# Reshaping a nanobody against a DUF3606 domain

The target is a small protein containing DUF3606, a domain of unknown function.

Target sequence: MNWQSITRNWGLTAERLPQRFPHLDSDELRARPRSREELTAEIARRHDLTLQEAERELDDWAFALGAAQKLDRLAG

Starting nanobody: QVQLVESGGGLVQAGGSLRLSCAASRRLFRRSIIAWFRQAPGKEREFVAKIDWKGGSTTYGDSVKGRFTISRDNAEYLVYLQMDSLKPEDTAVYYCAARHRALPYPLNEGYRYWGQGTQVTVSS

Structure prediction before any mutation:
């Protein structure tokens, strides 16, 4: 899991994040890229999670996204 | 501390009934989808039933549909699994699990909190 790799295309990331975290807004995200820490805090606040819970959910999402991208390349 | 605690397991004859209870902390109960899973020895964990937050929408695994009923008591922070017409193949450890209601997960994934399990044994 590599945050820089996953966020290389922030526009796509901003589109995908609300699919898992529906209280985030794609337009707000797209306007300004977030650091991992900023995003974690924003997820926590908007979804009534602790910071630890939000970090866990974001890590799982990022891992799943990386795995899906790898499978897409292999299935090609 | 966030906890889920199952109770009500035991030994019952085939054709009998049993009700399992899942006690949840107030915080977890109010913000989660709560589900029952089961695991028999040597088998993979199997989804049994889930009940969503408020409104009471329920979903059942195919193997238990029509025989099991999931329900909730909002005042006591309890979720029940009423098991009727029990069969020997229902023998398993039954687990209560919770996931955040605000997070959309693929089918039966995202359960981050688990109880210790309660044994149900159905004799023939």

The site combines two stretches of the target. One runs from helical Pro18, Gln19 and Arg20 into a loop holding Phe21, Pro22 and His23. The other runs from helical His47 through the loop residues Asp48, Leu49 and Thr50 to a helix bearing Glu53, Arg56, Glu57 and Asp60.

Every structure and outcome here was computed, and none was measured. Residues are numbered sequentially along each chain, without an antibody numbering scheme. Each design was made from, and compared with, the best one so far, called the working design. At first this was the starting nanobody, which the model could not place on the target with confidence.

## 1. Y105I/R112K

With Y105I/R112K in the binder's CDR3 loop, predicted binding was reduced. Isoleucine removed an aromatic ring and its hydroxyl, while lysine kept the positive charge on a smaller end group. Neither version had a reliable pose, so contacts could not explain the result.

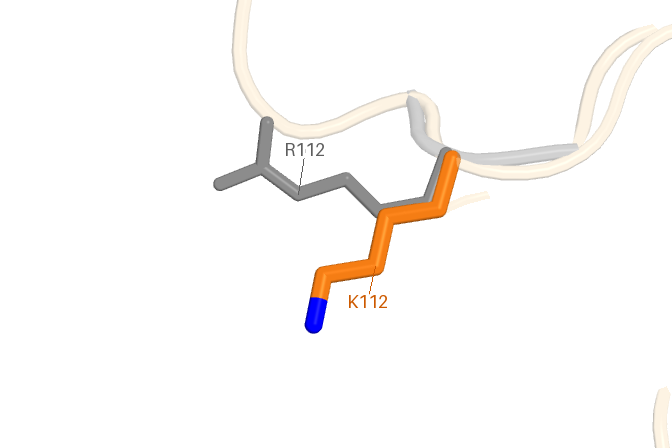
R112K, with the old binder laid onto the new pose and no target residue near enough to draw; close-ups show old side chains gray, new ones orange and target residues blue. Only one of the repeated predictions is pictured each time, with dashes for its possible hydrogen bonds; the text goes by what most predictions agree on, which may be fewer bonds.

## 2. Y113K

Y113K underperformed the starting nanobody in silico. It replaced a CDR3 aromatic ring with a flexible, positively charged chain. Placement on the target stayed uncertain, and the mutation was dropped.

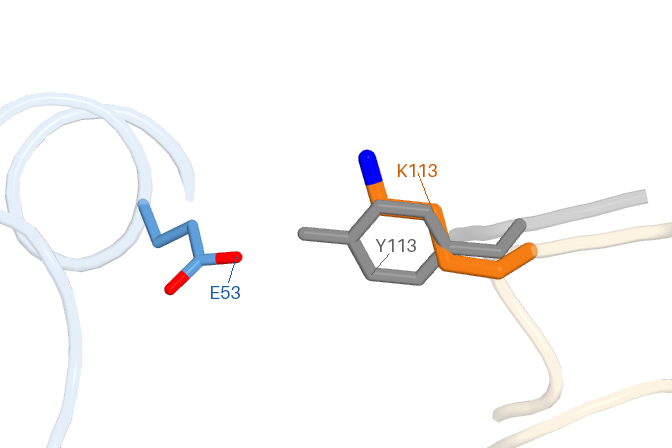
Y113K near the target's Glu53.

## 3. A102F/R112F

The predicted effect of A102F/R112F was negative. The pair added aromatic bulk to CDR3 and removed a positive charge. With no trustworthy pose, the loss could not be traced to either phenylalanine.

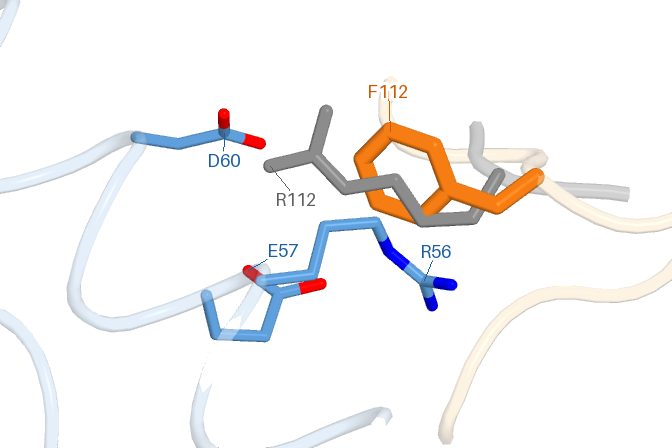
R112F near the target's Arg56, Glu57 and Asp60.

## 4. R112D

R112D made the nanobody less likely to bind, by the model. The reversed CDR3 charge might have been unwelcome at a site rich in acidic residues, though there was no dependable pose to confirm this.

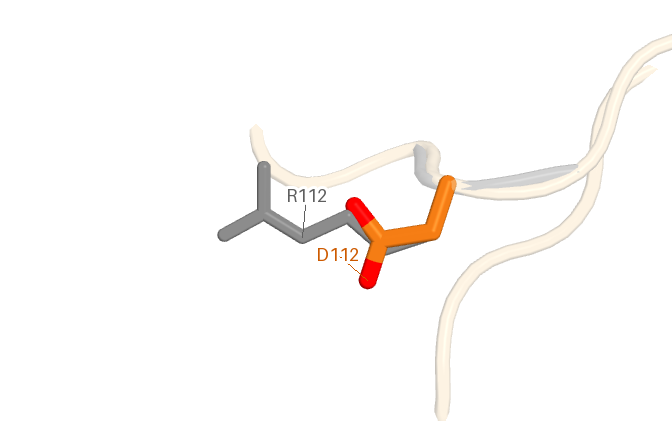
R112D, with the old binder laid onto the new pose and no target residue near enough to draw.

## 5. Y105R

For Y105R, predicted binding was weaker. Arginine can pair with acidic side chains, but offering one in place of this CDR3 tyrosine left the binder's placement unresolved.

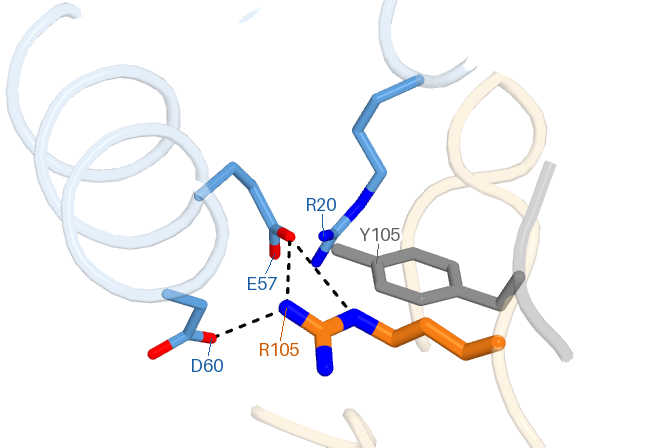
Y105R near the target's Arg20, Glu57 and Asp60.

## 6. Y105K

Y105K also underperformed in silico, again without a credible pose. Neither basic residue had matched tyrosine here, hinting that attraction to the target's acids could not substitute for the ring. The starting nanobody remained the working design.

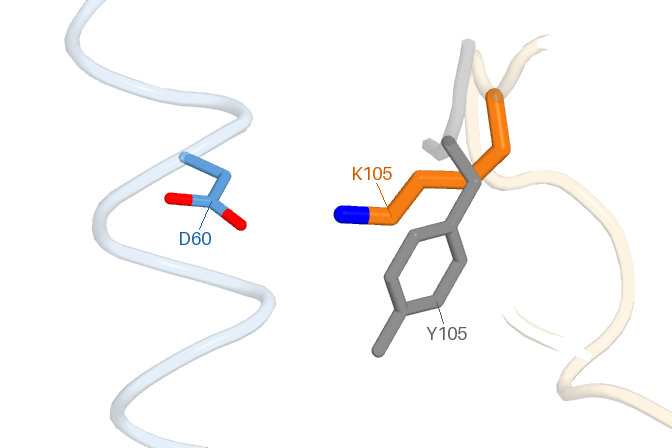
Y105K and the target's Asp60, with the old binder laid onto the new pose.

## 7. G55S/A102L

With G55S/A102L, predicted binding was improved, and this became the working design. A confident pose appeared, in which the binder's Leu102 in CDR3 rested against the target's His47. Ser55 in CDR2 made no consistent contact. Leucine's larger nonpolar surface offered a plausible explanation, but an indirect contribution from serine could not be excluded.

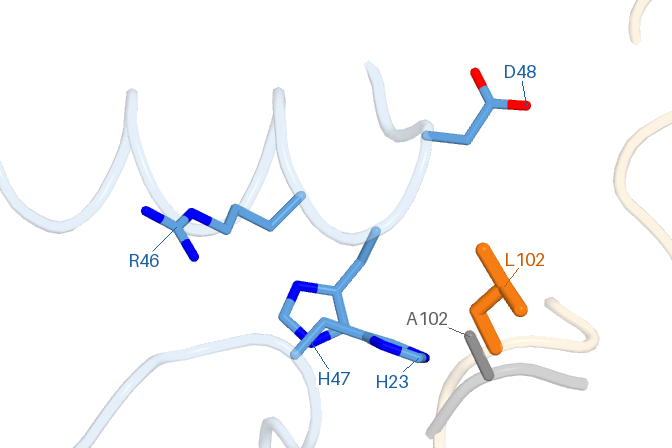
A102L near the target's His23, Arg46, His47 and Asp48.

## 8. Y105R/Y113T

Y105R/Y113T made predicted binding much weaker and was discarded. In the working design, the binder's Tyr105 hydrogen-bonded to the target's Glu57, and Tyr113 did the same with Glu53. Without these tyrosines, the model could no longer settle on a pose. Their long, rigid side chains probably presented hydroxyls to the acidic helix in a way that flexible arginine and short threonine together could not reproduce.

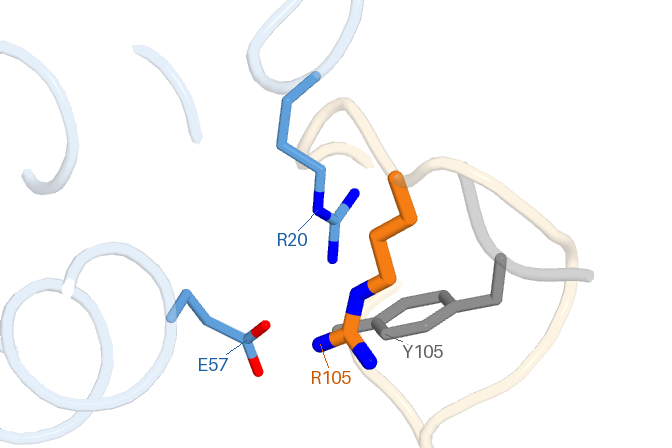
Y105R and the target's Arg20 and Glu57, with the variant laid onto the earlier pose.

## 9. P104I

P104I outperformed the working design in silico by a wide margin and replaced it. The binder's Pro104 in CDR3 had touched the target's Arg20 and Pro22, hydrogen-bonding to Arg20 through its own backbone. Ile104 kept these contacts and added a backbone-to-backbone hydrogen bond with Arg20. Proline lacks the amide hydrogen that other residues can donate, so supplying it probably helped secure the loop.

Elsewhere, the binder's Tyr105 came to lie against the target's Arg20 and Glu57, and Arg112 against Asp60.

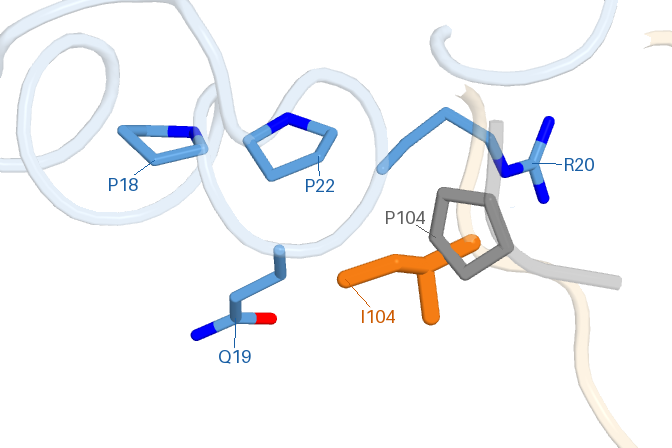
P104I near the target's Pro18, Gln19, Arg20 and Pro22.

## 10. P106V

After P106V, the nanobody was far less likely to bind, by the model, and the mutation was rejected. The binder's Pro106 had only grazed the target's Arg20, yet with valine the pose became unreliable. So little contact could hardly explain the loss. More likely, proline's ring restricted the backbone and held CDR3 in a useful shape.

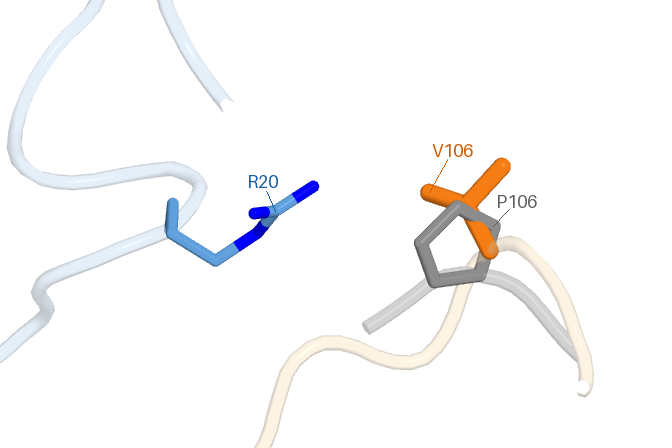
P106V and the target's Arg20, with the variant laid onto the earlier pose.

## 11. R31K/I104F

The predicted effect of R31K/I104F was negative, so neither mutation was kept. In the binder's CDR1, Lys31 preserved arginine's salt bridge to the target's Glu53 but lost its packing and hydrogen bond with Asp48. Phe104 retained the backbone hydrogen bonds to the target's Arg20, but leaned on Gln19 instead of Arg20 and Pro22. Either change could have loosened the fit.

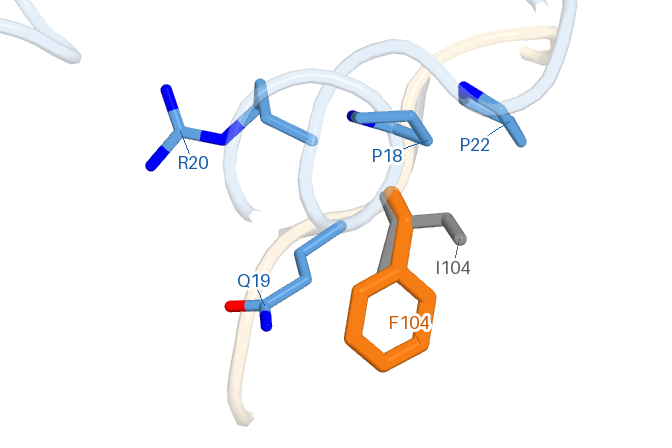
I104F near the target's Pro18, Gln19, Arg20 and Pro22.

## 12. R31L

R31L left predicted binding essentially unchanged, and the working design kept its arginine. The binder's Leu31 still touched the target's Asp48, but could form neither the hydrogen bond to its backbone nor the salt bridge to Glu53. Meanwhile, the binder's Arg112 gained contact with the target's Glu57 and hydrogen-bonded through its backbone to Arg56. The charge at position 31 seemed dispensable, perhaps because these gains offset its loss.

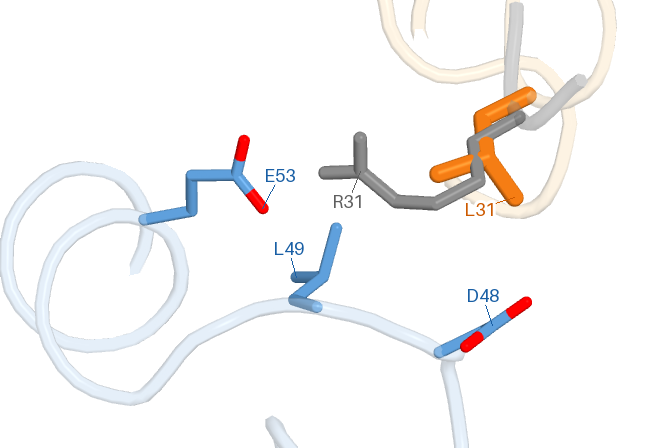
R31L near the target's Asp48, Leu49 and Glu53.

## 13. H100P/L102S

H100P/L102S gave stronger predicted binding and became the working design. In CDR3, His100 had touched the target's Leu49, Glu53 and Glu57, whereas Pro100 touched only Leu49. Ser102 stayed against the target's His47, as leucine had, and added a hydrogen bond to its backbone. The binder's Ile104 gained contact with the target's Gln19, while Arg31 let go of Asp48.

Proline may have stiffened the loop, and serine's hydroxyl may have anchored it, but their contributions were not separated.

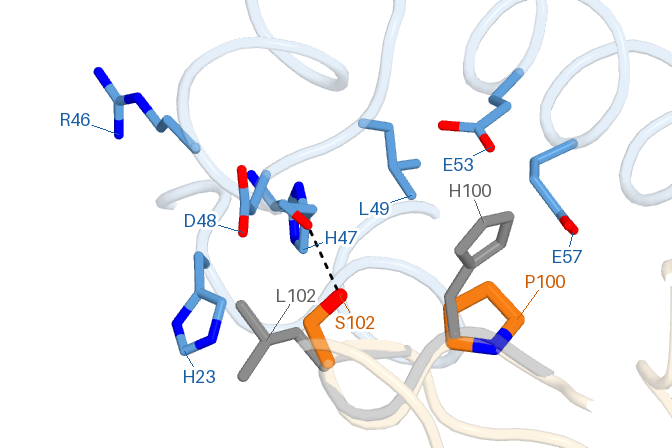
H100P/L102S near the target's His23, Arg46, His47, Asp48, Leu49, Glu53 and Glu57.

## 14. S102W/I104M

S102W/I104M underperformed in silico and was set aside. The binder's Trp102 spanned the target's His23 and His47 but lacked serine's hydrogen bond. Met104 kept the backbone bonds to the target's Arg20 and touched Arg20 and Pro22, losing Gln19. The binder's Arg31 regained its contacts with the target's Asp48 and added a salt bridge there. These gains apparently did not repay giving up the small hydroxyl, the branched isoleucine, or both.

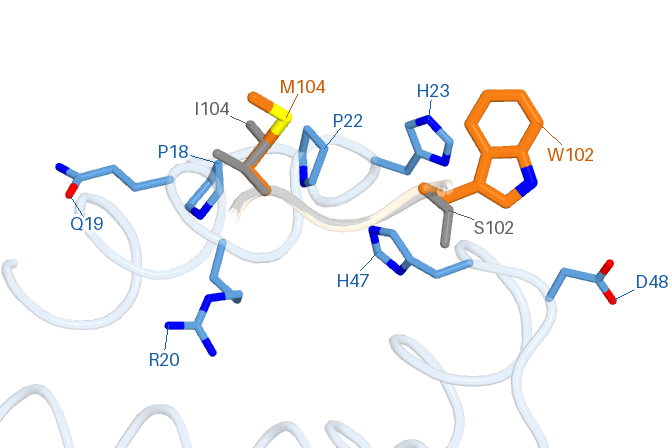
S102W/I104M near the target's Pro18, Gln19, Arg20, Pro22, His23, His47 and Asp48.

## 15. I104L/R112H

With I104L/R112H, predicted binding was sharply reduced, and the working design stood. The binder's Ile104 had fitted against the target's Gln19 and Pro22 while bonding to Arg20. Arg112 had lain along the target's Arg56 and Asp60 and formed salt bridges with Glu57 and Asp60, despite like charges nearby on Arg20 and Arg56.

The variant had no dependable pose. Shorter, mostly neutral histidine would struggle to make those bridges, though leucine's different branching may also have mattered.

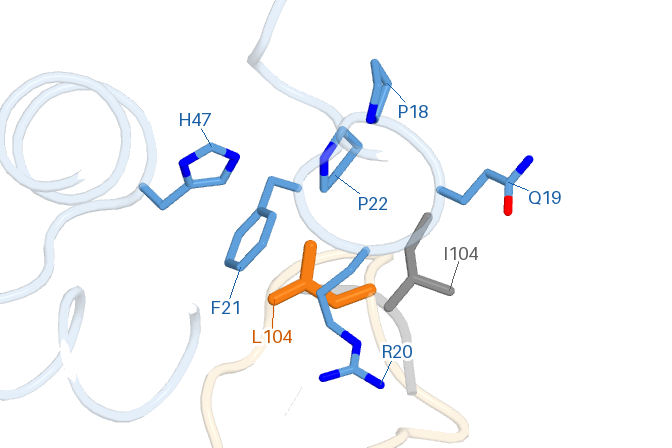
I104L and the target's Pro18 through Pro22 and His47, with the variant laid onto the earlier pose.

## 16. P106M

P106M had a strongly negative predicted effect and was not kept. The binder again gave up only a glancing contact with the target's Arg20, and again its placement became uncertain. That flexible methionine fared poorly, like branched valine, supported a role for proline in shaping the loop.

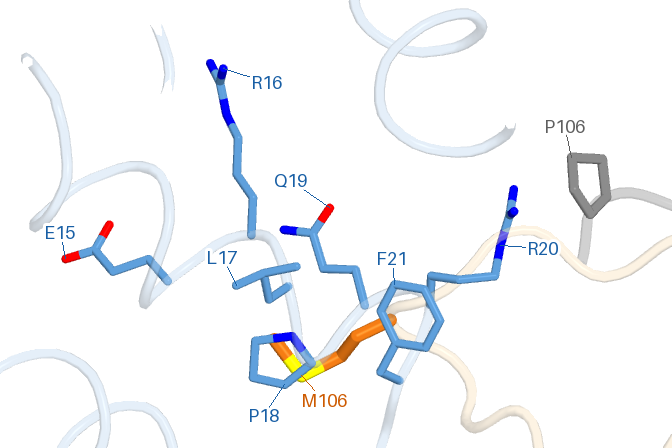
P106M and the target's Glu15 through Phe21, with the variant laid onto the earlier pose.

## 17. Y105E

Y105E made binding far less likely, by the model, and tyrosine stayed. The binder's Tyr105 had nestled against the target's Arg20 and Glu57, hydrogen-bonding to the latter. With glutamate, no reliable pose remained. Repulsion from Glu57 may have contributed, but basic replacements had also done poorly, making loss of the ring and hydroxyl the more general explanation.

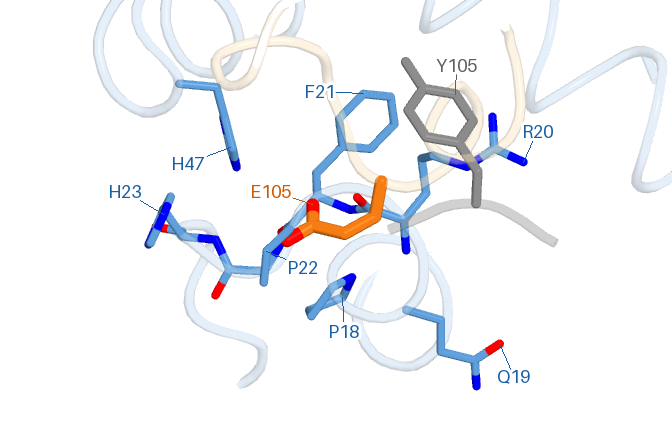
Y105E and the target's Pro18 through His23 and His47, with the variant laid onto the earlier pose.

## 18. L103W/R112Y

For L103W/R112Y, predicted binding was much weaker, and the pair was dropped. The binder's Leu103 in CDR3 had sat against the target's Phe21, His47 and Glu57. Tryptophan may have been too large for that space, while tyrosine could not make Arg112's salt bridges. The model lost confidence in the pose, and either mutation could have been responsible.

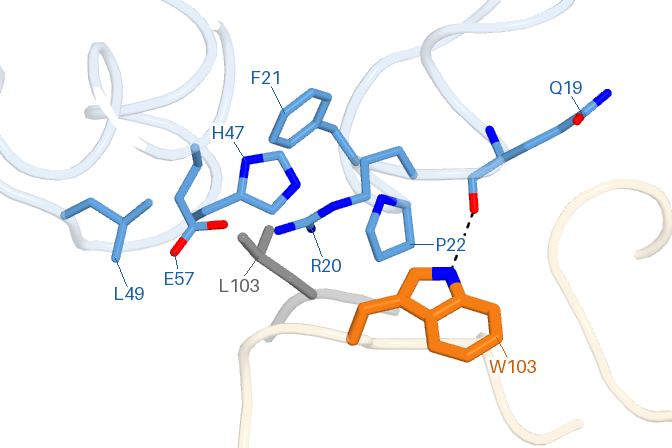
L103W near the target's Gln19, Arg20, Phe21, Pro22, His47, Leu49 and Glu57.

## 19. R31Y/R112K

R31Y/R112K greatly underperformed the working design in silico and was rejected. The binder's Arg31 had formed a salt bridge with the target's Glu53, and Arg112 with Glu57 and Asp60; the variant could not be placed reliably. Since leucine had been tolerated at position 31, lost charge there seemed an insufficient explanation. Tyrosine's bulk may have interfered, or lysine may have lacked the broad end group with which arginine spanned neighboring acids.

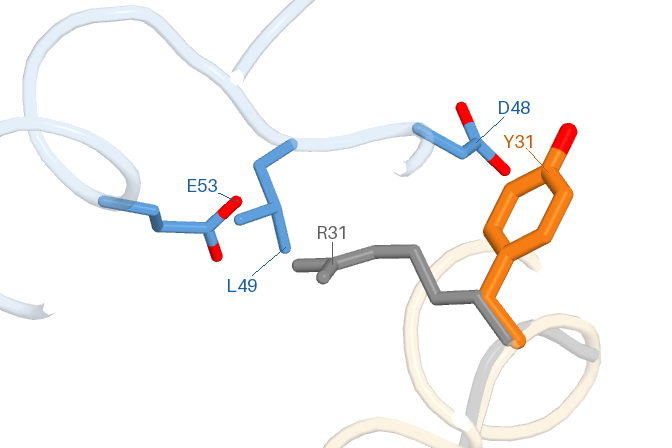
R31Y and the target's Asp48, Leu49 and Glu53, with the variant laid onto the earlier pose.

## The resulting nanobody

Design 13 was the best overall, carrying G55S/H100P/A102S/P104I relative to the start. Its predicted binding was far stronger than the starting nanobody's, and its modelled interface was confident.

Final sequence: QVQLVESGGGLVQAGGSLRLSCAASRRLFRRSIIAWFRQAPGKEREFVAKIDWKSGSTTYGDSVKGRFTISRDNAEYLVYLQMDSLKPEDTAVYYCAARPRSLIYPLNEGYRYWGQGTQVTVSS

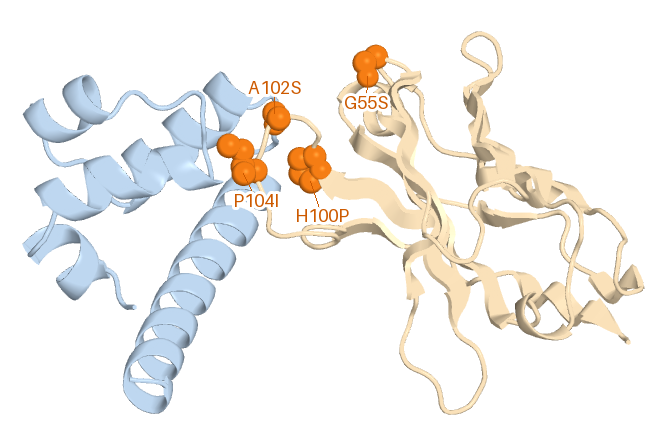
The final complex, with the target pale blue, the binder pale orange and side chains that differ from the start as orange spheres.

## What this target wants from a binder

The predictions favored an interface carried mainly by CDR3. At binder position 104, they favored a backbone able to hydrogen-bond with the target's Arg20, with isoleucine fitting against Gln19 and Pro22. Leu103 supplied nonpolar contact with the target's Phe21 and His47. Beside it, the best combination was a small hydroxyl at 102, bonding to the backbone of His47, and proline at 100, against Leu49. Proline was also preferred at 106, probably for loop shape.

Along the target's acidic helix, the model favored tyrosine at binder position 105 for Glu57, tyrosine at 113 for Glu53, and arginine at 112 for Glu57 and Asp60. The binder's Arg31 also paired with Glu53, although leucine served about as well when tried.

The predictions argued against proline at 104, replacing Pro106, and putting a charge of either sign at 105. Large aromatics at 31 or 102 to 104, and most replacements of Arg112, appeared only in combined mutations, so the case against each was less certain.